# Tuning a minibinder against an AraC-type domain

The target is a protein from the Terrabacteria group, annotated as containing an AraC-type arabinose-binding/dimerisation domain, and the sequence here may be just one domain of it. The site is a set of largely hydrophobic strands bordered by loops, one of them rich in proline.

Target sequence: MAQWRPDDSLLDRNAKGELKGARKVNEVLRKGGIRRANRVTTSRDPGMTAAKNALKRTGMPAGVEQWQLPVALPLDNLLVFTSRMKRGAAVPEHVHRVWVFRVIITGSLKYGGQTLKPGDWMLVPPGQSYSIKAGSGGCTILYAHCMVPEPPAPPGPGPSRLPSG

The binder has 69 residues and two helices, and it starts out with no reliable placement on the target.

Starting binder: MKRRRKEAEEAMKQAMEQLKKYKREYKKADGNGDSYERYAELSEKMIEAQIIIIIALFIIMQADDDDDR

Folding the sequences together gives this model.
């Protein structure tokens, strides 16, 4: 039975250690002429709608849309997205190799027997299998991949390796 | 509304600085051969800082949406 799986390629790092997702945001902003200045920026600034649309992910389950946030954060271990789930949409059982954090912006999200409402959140550790379903009115979500260094392996008979960071 | 956004922006800035600090501490601990427990502690502090950043972004996005009214 074929099972939907997330596309984790945005987590891939190049030889310099830069996340593919972060490089994609920077490239989209650059191509759109969006300059970083020490001033207030908003989603209403010229070019931001086009930048968001250029950052839309593909391969999402039916009724689920997700975009990278079109903001270049000066961090190499956090990717931020917004997500929209239509009524009836579900993300089937899956895992991530990083921490996943969600905050409900509008509507509701169901996890197990719980209904999460605006301001509620869920945090999923790496390797934990889970599924989610939009509430009856759908939902919008602030979503993040949170990367932390993996602790060194416990001492053993073979050589130990430090986590990549 | 503007006060809440300002507080969220300051919290985000502080959390980003903390995250950079913990990353440096991780590198130093690695070079010193520190214990597995120290690495785990630093990793937990990094995830906590990331959560604060995301909550701050949520607050900022809500203030931005209110300004549309």
């Amino acid at each position: 039975m074929a099972q939907w799986r997330p596309d984790d390629s945005l987590l891939d790092r190049n030889a310099k250690g830069e996340l593919k997702g972060a490089r994609k945001v920077n490239e989209v902003l650059r191509k759109g002429g969006i300059r970083r200045a020490n001033r207030v920026t908003t989603s209403r600034d010229p070019g931001m709608t086009a930048a968001k649309n250029a950052l839309k992910r593909t391969g999402m389950p039916a009724g689920v849309e997700q975009w990278q946030l079109p903001v270049a954060l000066p961090l190499d271990n956090l990717l931020v997205f917004t997500s929209r789930m239509k009524r009836g949409a579900a993300v089937p059982e899956h895992v991530h190799r990083v921490w996943v954090f969600r905050v409900i912006i509008t509507g509701s999200l169901k996890y197990g027997g719980q209904t999460l409402k605006p301001g509620d959140w869920m945090l999923v550790p790496p390797g934990q299998s889970y599924s989610i379903k939009a509430g009856s009115g759908g939902c919008t979500i602030l979503y993040a991949h949170c990367m932390v260094p993996e602790p060194p392996a416990p001492p053993g008979p073979g050589p130990s390796r430090l986590p990549s960071g | 509304m503007k006060r809440r956004r300002k507080e969220a922006e300051e919290a985000m800035k502080q959390a980003m600085e903390q995250l950079k600090k913990y990353k440096r501490e991780y590198k130093k601990a690695d070079g010193n051969g520190d214990s597995y427990e120290r690495y785990a502690e630093l990793s937990e502090k990094m995830i906590e800082a990331q959560i604060i950043i995301i909550i701050a972004l949520f607050i900022i996005m809500q203030a931005d949406d209110d300004d549309d009214r």

Every structure and binding change here is computed, not measured. A script makes each mutant from the best design so far, the incumbent, and the two are then compared. Mutations are always in the binder, and the residues they contact are the target's.

## 1. D68N

Asp68 sits in the binder's acidic tail, with no dependable contacts. Is the target predicted to be bound less tightly after D68N?

No, about equally tightly. The binder remains unplaced, so removing one tail charge apparently does little to create an interface. The starting design stays.

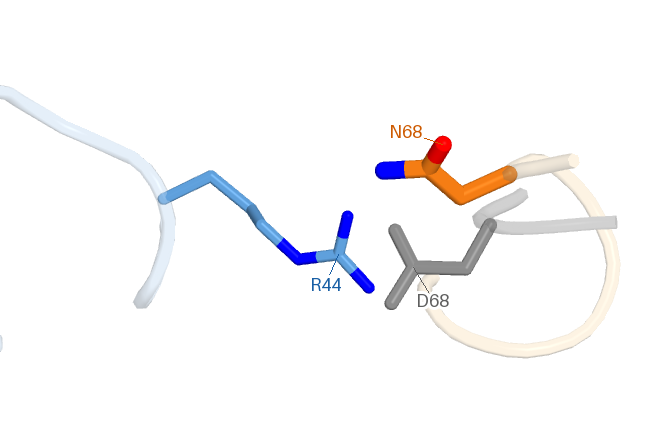
D68N with the target's Arg44, showing the old side chain in gray, the new one in orange and the target in blue, as in all close-ups. In every panel, a dashed line is a polar contact in that particular model; the text follows the consensus of the predictions, so the two can differ.

## 2. M16R

Met16 is in helix 1 and has no established partner. Does M16R improve predicted binding?

No, it makes it worse, and the mutation is dropped. The mutant has no reliable placement either. A charge may be unwelcome at this hydrophobic position, but no contacts confirm that.

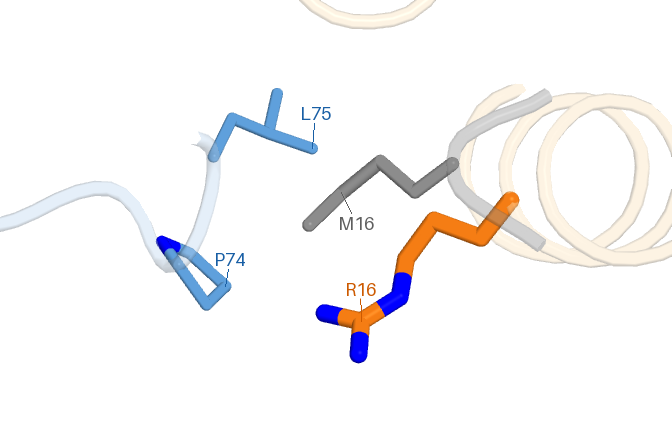
M16R with the target's Pro74 and Leu75.

## 3. R5P + L19K

Arg5 and Leu19 are both in helix 1, their contacts unknown. How does R5P + L19K fare against the incumbent in the prediction?

It fares worse and is set aside, still undocked. Proline can disrupt a helix and lysine replaces a hydrophobic group with a charge, so either could be responsible.

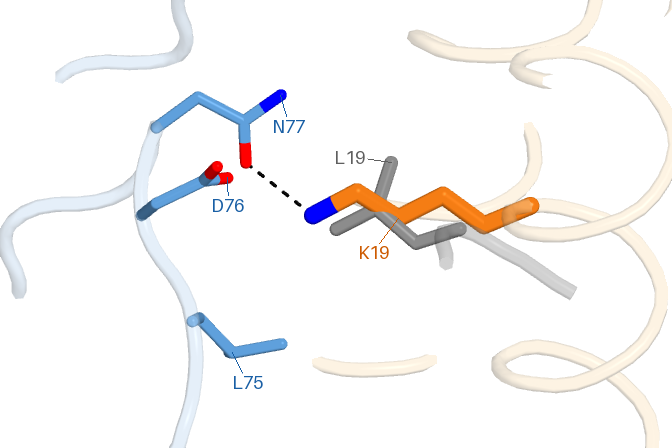
L19K with the target's Leu75, Asp76 and Asn77.

## 4. I53D

Ile53 lies in a run of isoleucines in helix 2, with no known partner yet. Should we expect looser binding after I53D?

Yes, the prediction is weaker, and isoleucine stays. There is again no trustworthy pose to inspect, though aspartate is costly to bury and plausibly suits this greasy stretch poorly.

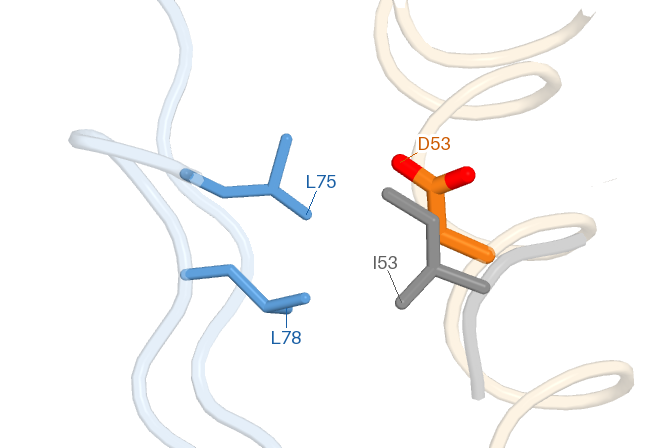
I53D with the target's Leu75 and Leu78.

## 5. D30V + Q50L

Asp30 in helix 1 and Gln50 in helix 2 are polar residues without assignable contacts. Does D30V + Q50L raise predicted binding?

No, it stays about the same. The added hydrophobic surface does not settle the binder onto the target, and neither mutation is kept.

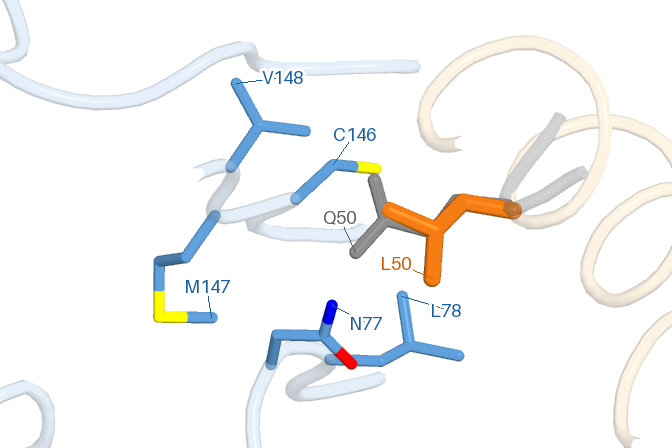
Q50L with the target's Asn77, Leu78, Cys146, Met147 and Val148.

## 6. Y26W

Tyr26 sits late in helix 1 of the still unplaced binder. How does Y26W compare in predicted binding?

It does better and becomes the incumbent. The binder now has a credible pose, with Trp26 lying against the target's Pro149, Glu150 and Pro151. Aromatic rings stack well on proline, and the broader indole probably gives this loop a better surface to rest on.

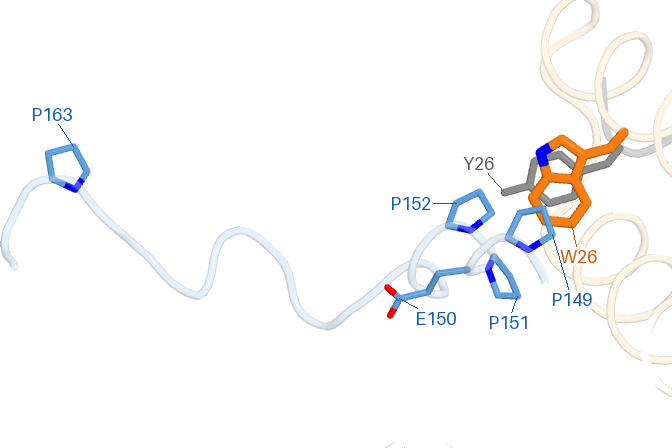
Y26W with the target's Pro149, Glu150, Pro151 and Pro152.

## 7. L19N + L57I

In that pose, Leu19 touches the target's Leu75, while Leu57 in helix 2 meets Leu69 and Val80. Does L19N + L57I loosen the predicted grip?

No, it tightens it, and both mutations carry forward. Asn19 hydrogen-bonds to the target's Asn77, and Ile57 rests against Leu142 on a strand. The new polar pairing, the shifted packing or both could account for the gain.

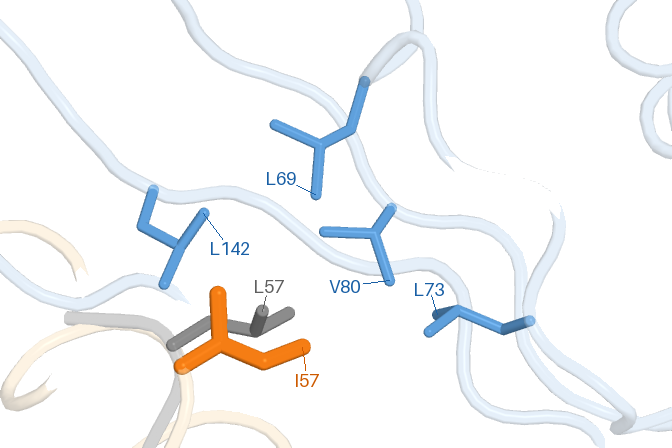
L57I with the target's Leu69, Leu73, Val80 and Leu142.

## 8. I51S + I55P

In helix 2, Ile51 contacts the target's Phe101 and Leu123, and Ile55 also leans on Phe101. Is I51S + I55P predicted to bind better?

No, far worse. The binder loses its defined pose, and the pair is discarded. Serine removes hydrophobic bulk and a mid-helix proline breaks backbone hydrogen bonding, so both are likely contributors.

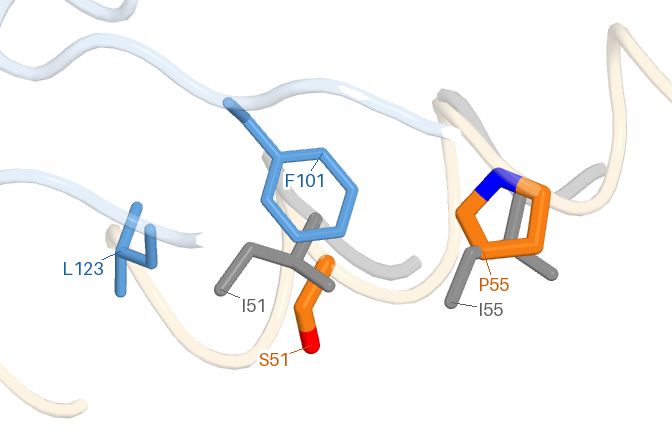
I51S + I55P with the target's Phe101 and Leu123.

## 9. D30V

Asp30 makes no consistent contact with the target. How does D30V alone fare against the incumbent in the prediction?

It fares better and is kept. Val30 reaches the target's Pro152, and Trp26 picks up contacts with Glu150 and Pro151, although the binder's Lys23 and Ser43 each lose an interaction. Valine likely suits the proline ring better than a carboxylate does. Its lack of effect in mutant 5 could reflect the undocked background or the accompanying Q50L.

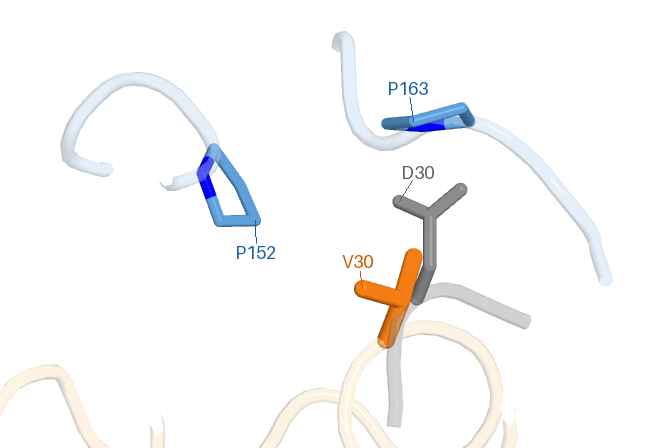
D30V with the target's Pro152 and Pro163.

## 10. K20Q + I47L

Lys20 in helix 1 only grazes the target's Pro74, while Ile47 in helix 2 sits against Trp99, Cys146 and Val148. Is weaker binding expected after K20Q + I47L?

No, stronger, and both mutations stay. Gln20 meets Leu75, and Leu47 holds on to Trp99 and Cys146. Elsewhere, the binder's Tyr39 gains Pro151, Lys23 recovers Asp76, and Ser43 regains a hydrogen bond to the Pro149 backbone. This suggests a better overall seating that cannot be credited to either mutation alone.

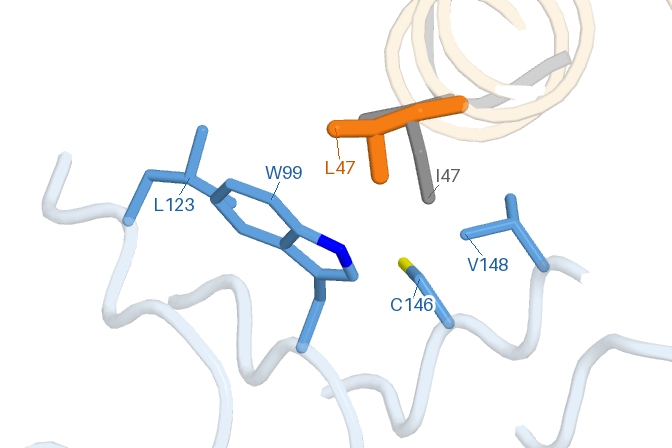
I47L with the target's Trp99, Leu123, Cys146 and Val148.

## 11. I54L + I57T

Ile54, in helix 2, is surrounded by the target's Leu78, Val80, Phe101, Leu142 and Ala144. Ile57 touches Leu69 and Leu142. Does I54L + I57T help predicted binding?

No, it falls sharply, and the incumbent stands. The mutant can no longer be placed with confidence. Leucine may be the wrong shape for so snug a spot, or threonine's hydroxyl may be unwelcome among leucines.

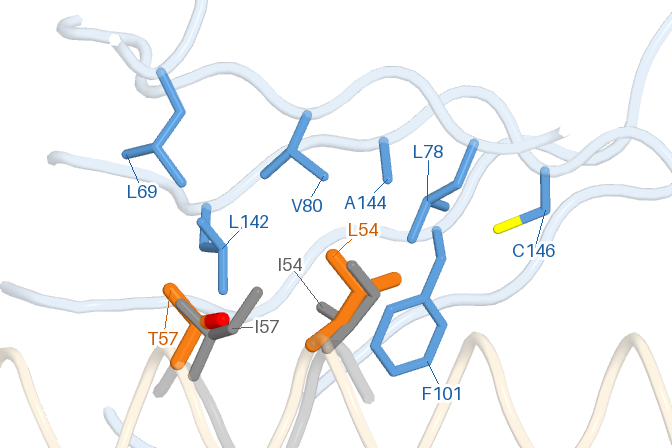
I54L + I57T with the target's Leu69, Leu78, Val80, Phe101, Leu142 and Ala144.

## 12. S43R + M46I

In helix 2, Ser43 touches the target's Val148 and hydrogen-bonds to the backbone of Pro149, a residue Met46 also contacts. How does S43R + M46I compare in the prediction?

It comes out ahead and takes over. Arg43 preserves serine's interactions, reaches Pro151 and forms a salt bridge with Glu150, while Ile46 stays on Pro149. The binder's Leu47 and Ile53 gain contacts as Gln20 and Lys23 lose some. The salt bridge is an appealing explanation, but S43R is never tested alone.

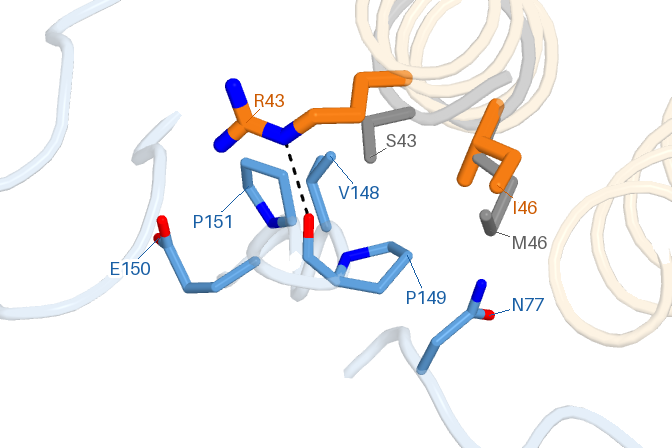
S43R + M46I with the target's Val148, Pro149, Glu150 and Pro151.

## 13. I51W

Ile51 rests on the target's Phe101 and Leu123. Will I51W weaken predicted binding?

Yes, and it is dropped. Despite its size, Trp51 only brushes Phe101 and loses Leu123. The binder's Ile54 cedes Val80 to Ile57, and Tyr36 loses a hydrogen bond to the Pro152 backbone. The indole probably fits poorly here and nudges the helix out of position.

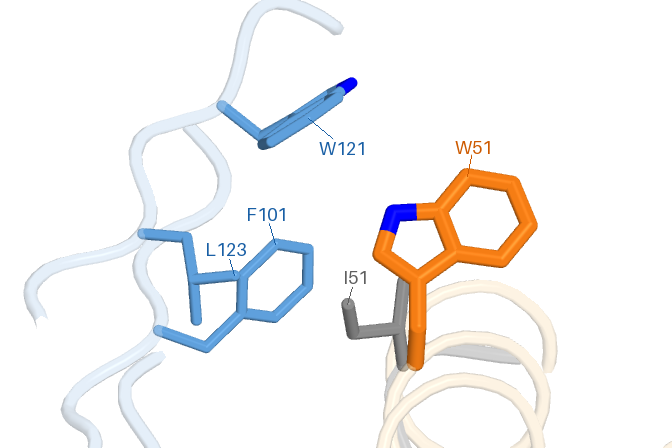
I51W with the target's Phe101, Trp121 and Leu123.

## 14. Y39R + L47F

Tyr39, in helix 2, lies against the target's Pro151 and Pro152, and Leu47 against Trp99 and Val148. Is Y39R + L47F expected to bind better?

No, much worse, so neither is kept. Phe47 adds contacts with Leu123 and Cys146, but Arg39 retains only Pro152. The binder's Trp26 loses Glu150 and Pro151, and Tyr36 loses its bond to Pro152. The hold on the proline-rich loop seems to suffer, whether from losing the tyrosine ring or from crowding by phenylalanine.

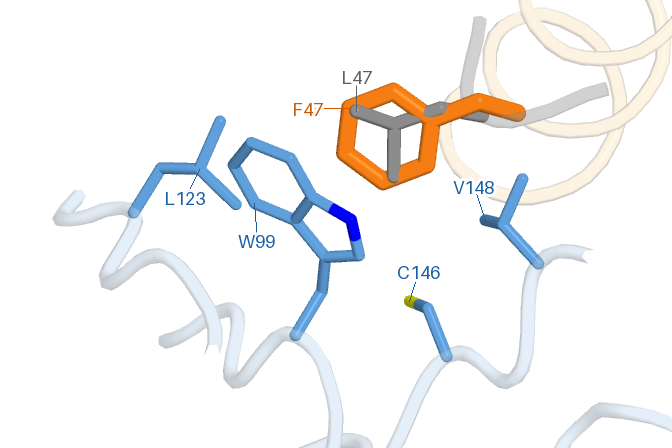
L47F with the target's Trp99, Leu123, Cys146 and Val148.

## 15. M16I + E37K

Met16 touches the target's Pro74 and Leu75, while Glu37 in helix 2 has no lasting partner. How does M16I + E37K fare in the prediction?

It fares about equally, and the incumbent remains. Ile16 keeps Leu75 and Lys37 stays clear of the target, which may explain why both are tolerated. The binder's Tyr36 loses contacts with Ala153 and Pro154 at no evident cost.

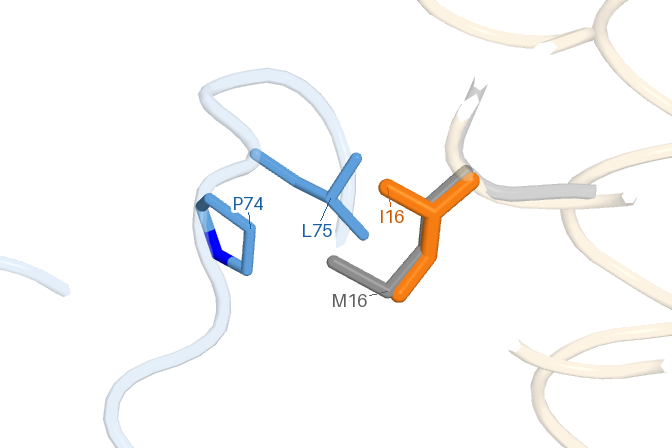
M16I with the target's Pro74 and Leu75.

## 16. I52T + F58A

In helix 2, Ile52 has no regular target contact, while Phe58 covers the target's Val103, Ile105 and Gly119. Is the target predicted to be held less tightly after I52T + F58A?

No, about equally tightly, and the incumbent is unchanged. Thr52 finds no partner, Ala58 keeps only Val103, and the binder's Tyr36 loses its bond to Ala153. The contacts do not explain why losing the large ring costs so little.

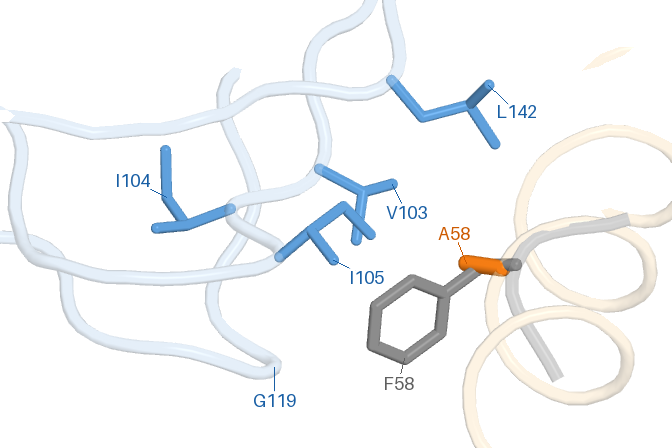
F58A with the target's Val103, Ile105 and Gly119.

## What this target wants from a binder

The best design is mutant 12, which carries L19N + K20Q + Y26W + D30V + S43R + M46I + L47L's predecessor swap, I47L, and L57I. Its modelled interface is confident, and it is predicted to bind far better than the start.

Final binder: MKRRRKEAEEAMKQAMEQNQKYKREWKKAVGNGDSYERYAELREKILEAQIIIIIAIFIIMQADDDDDR

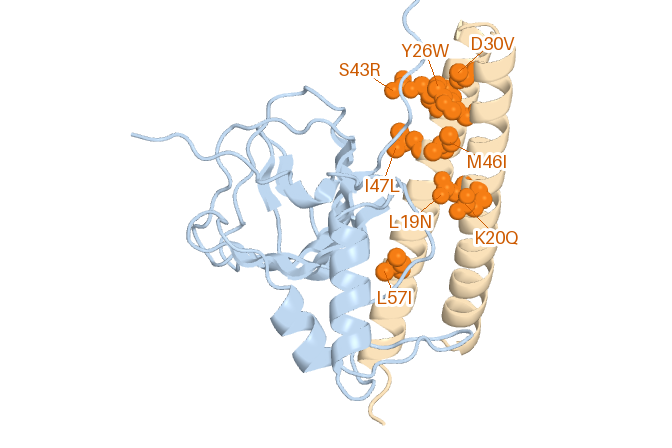
The final complex, with the target in pale blue, the binder in pale orange and side chains that differ from the start as orange spheres.

On the target's strands, the predictions favor an unbroken helix with medium-sized aliphatic side chains. The binder's Leu47 meets Trp99, Ile51 and Ile55 meet Phe101, Ile57 meets Leu142, and Ile54 nestles at the center.

Along the proline-rich loop, they favor rings and compact hydrophobic groups. Trp26 and Val30 have the clearest support, since each improves predicted binding as a single mutation. The binder's Tyr36, Tyr39 and Ile46 extend that surface, and Arg43 pairs with the target's Glu150.

At the target's other loop, from Pro74 to Asn77, the modelled interface is mixed. The binder's Met16 and Ile53 cover Leu75, Asn19 and Gln50 hydrogen-bond to Asn77, Gln20 bonds to the Pro74 backbone, and Lys23 forms a salt bridge with Asp76. Binder positions 37, 52 and 58 appear more forgiving.

The predictions argue against arginine at binder position 16, aspartate at 53 and tryptophan at 51. The steepest predicted losses come from paired mutations that put polar residues or proline into helix 2's hydrophobic face, or that trade away Tyr39 while enlarging Leu47.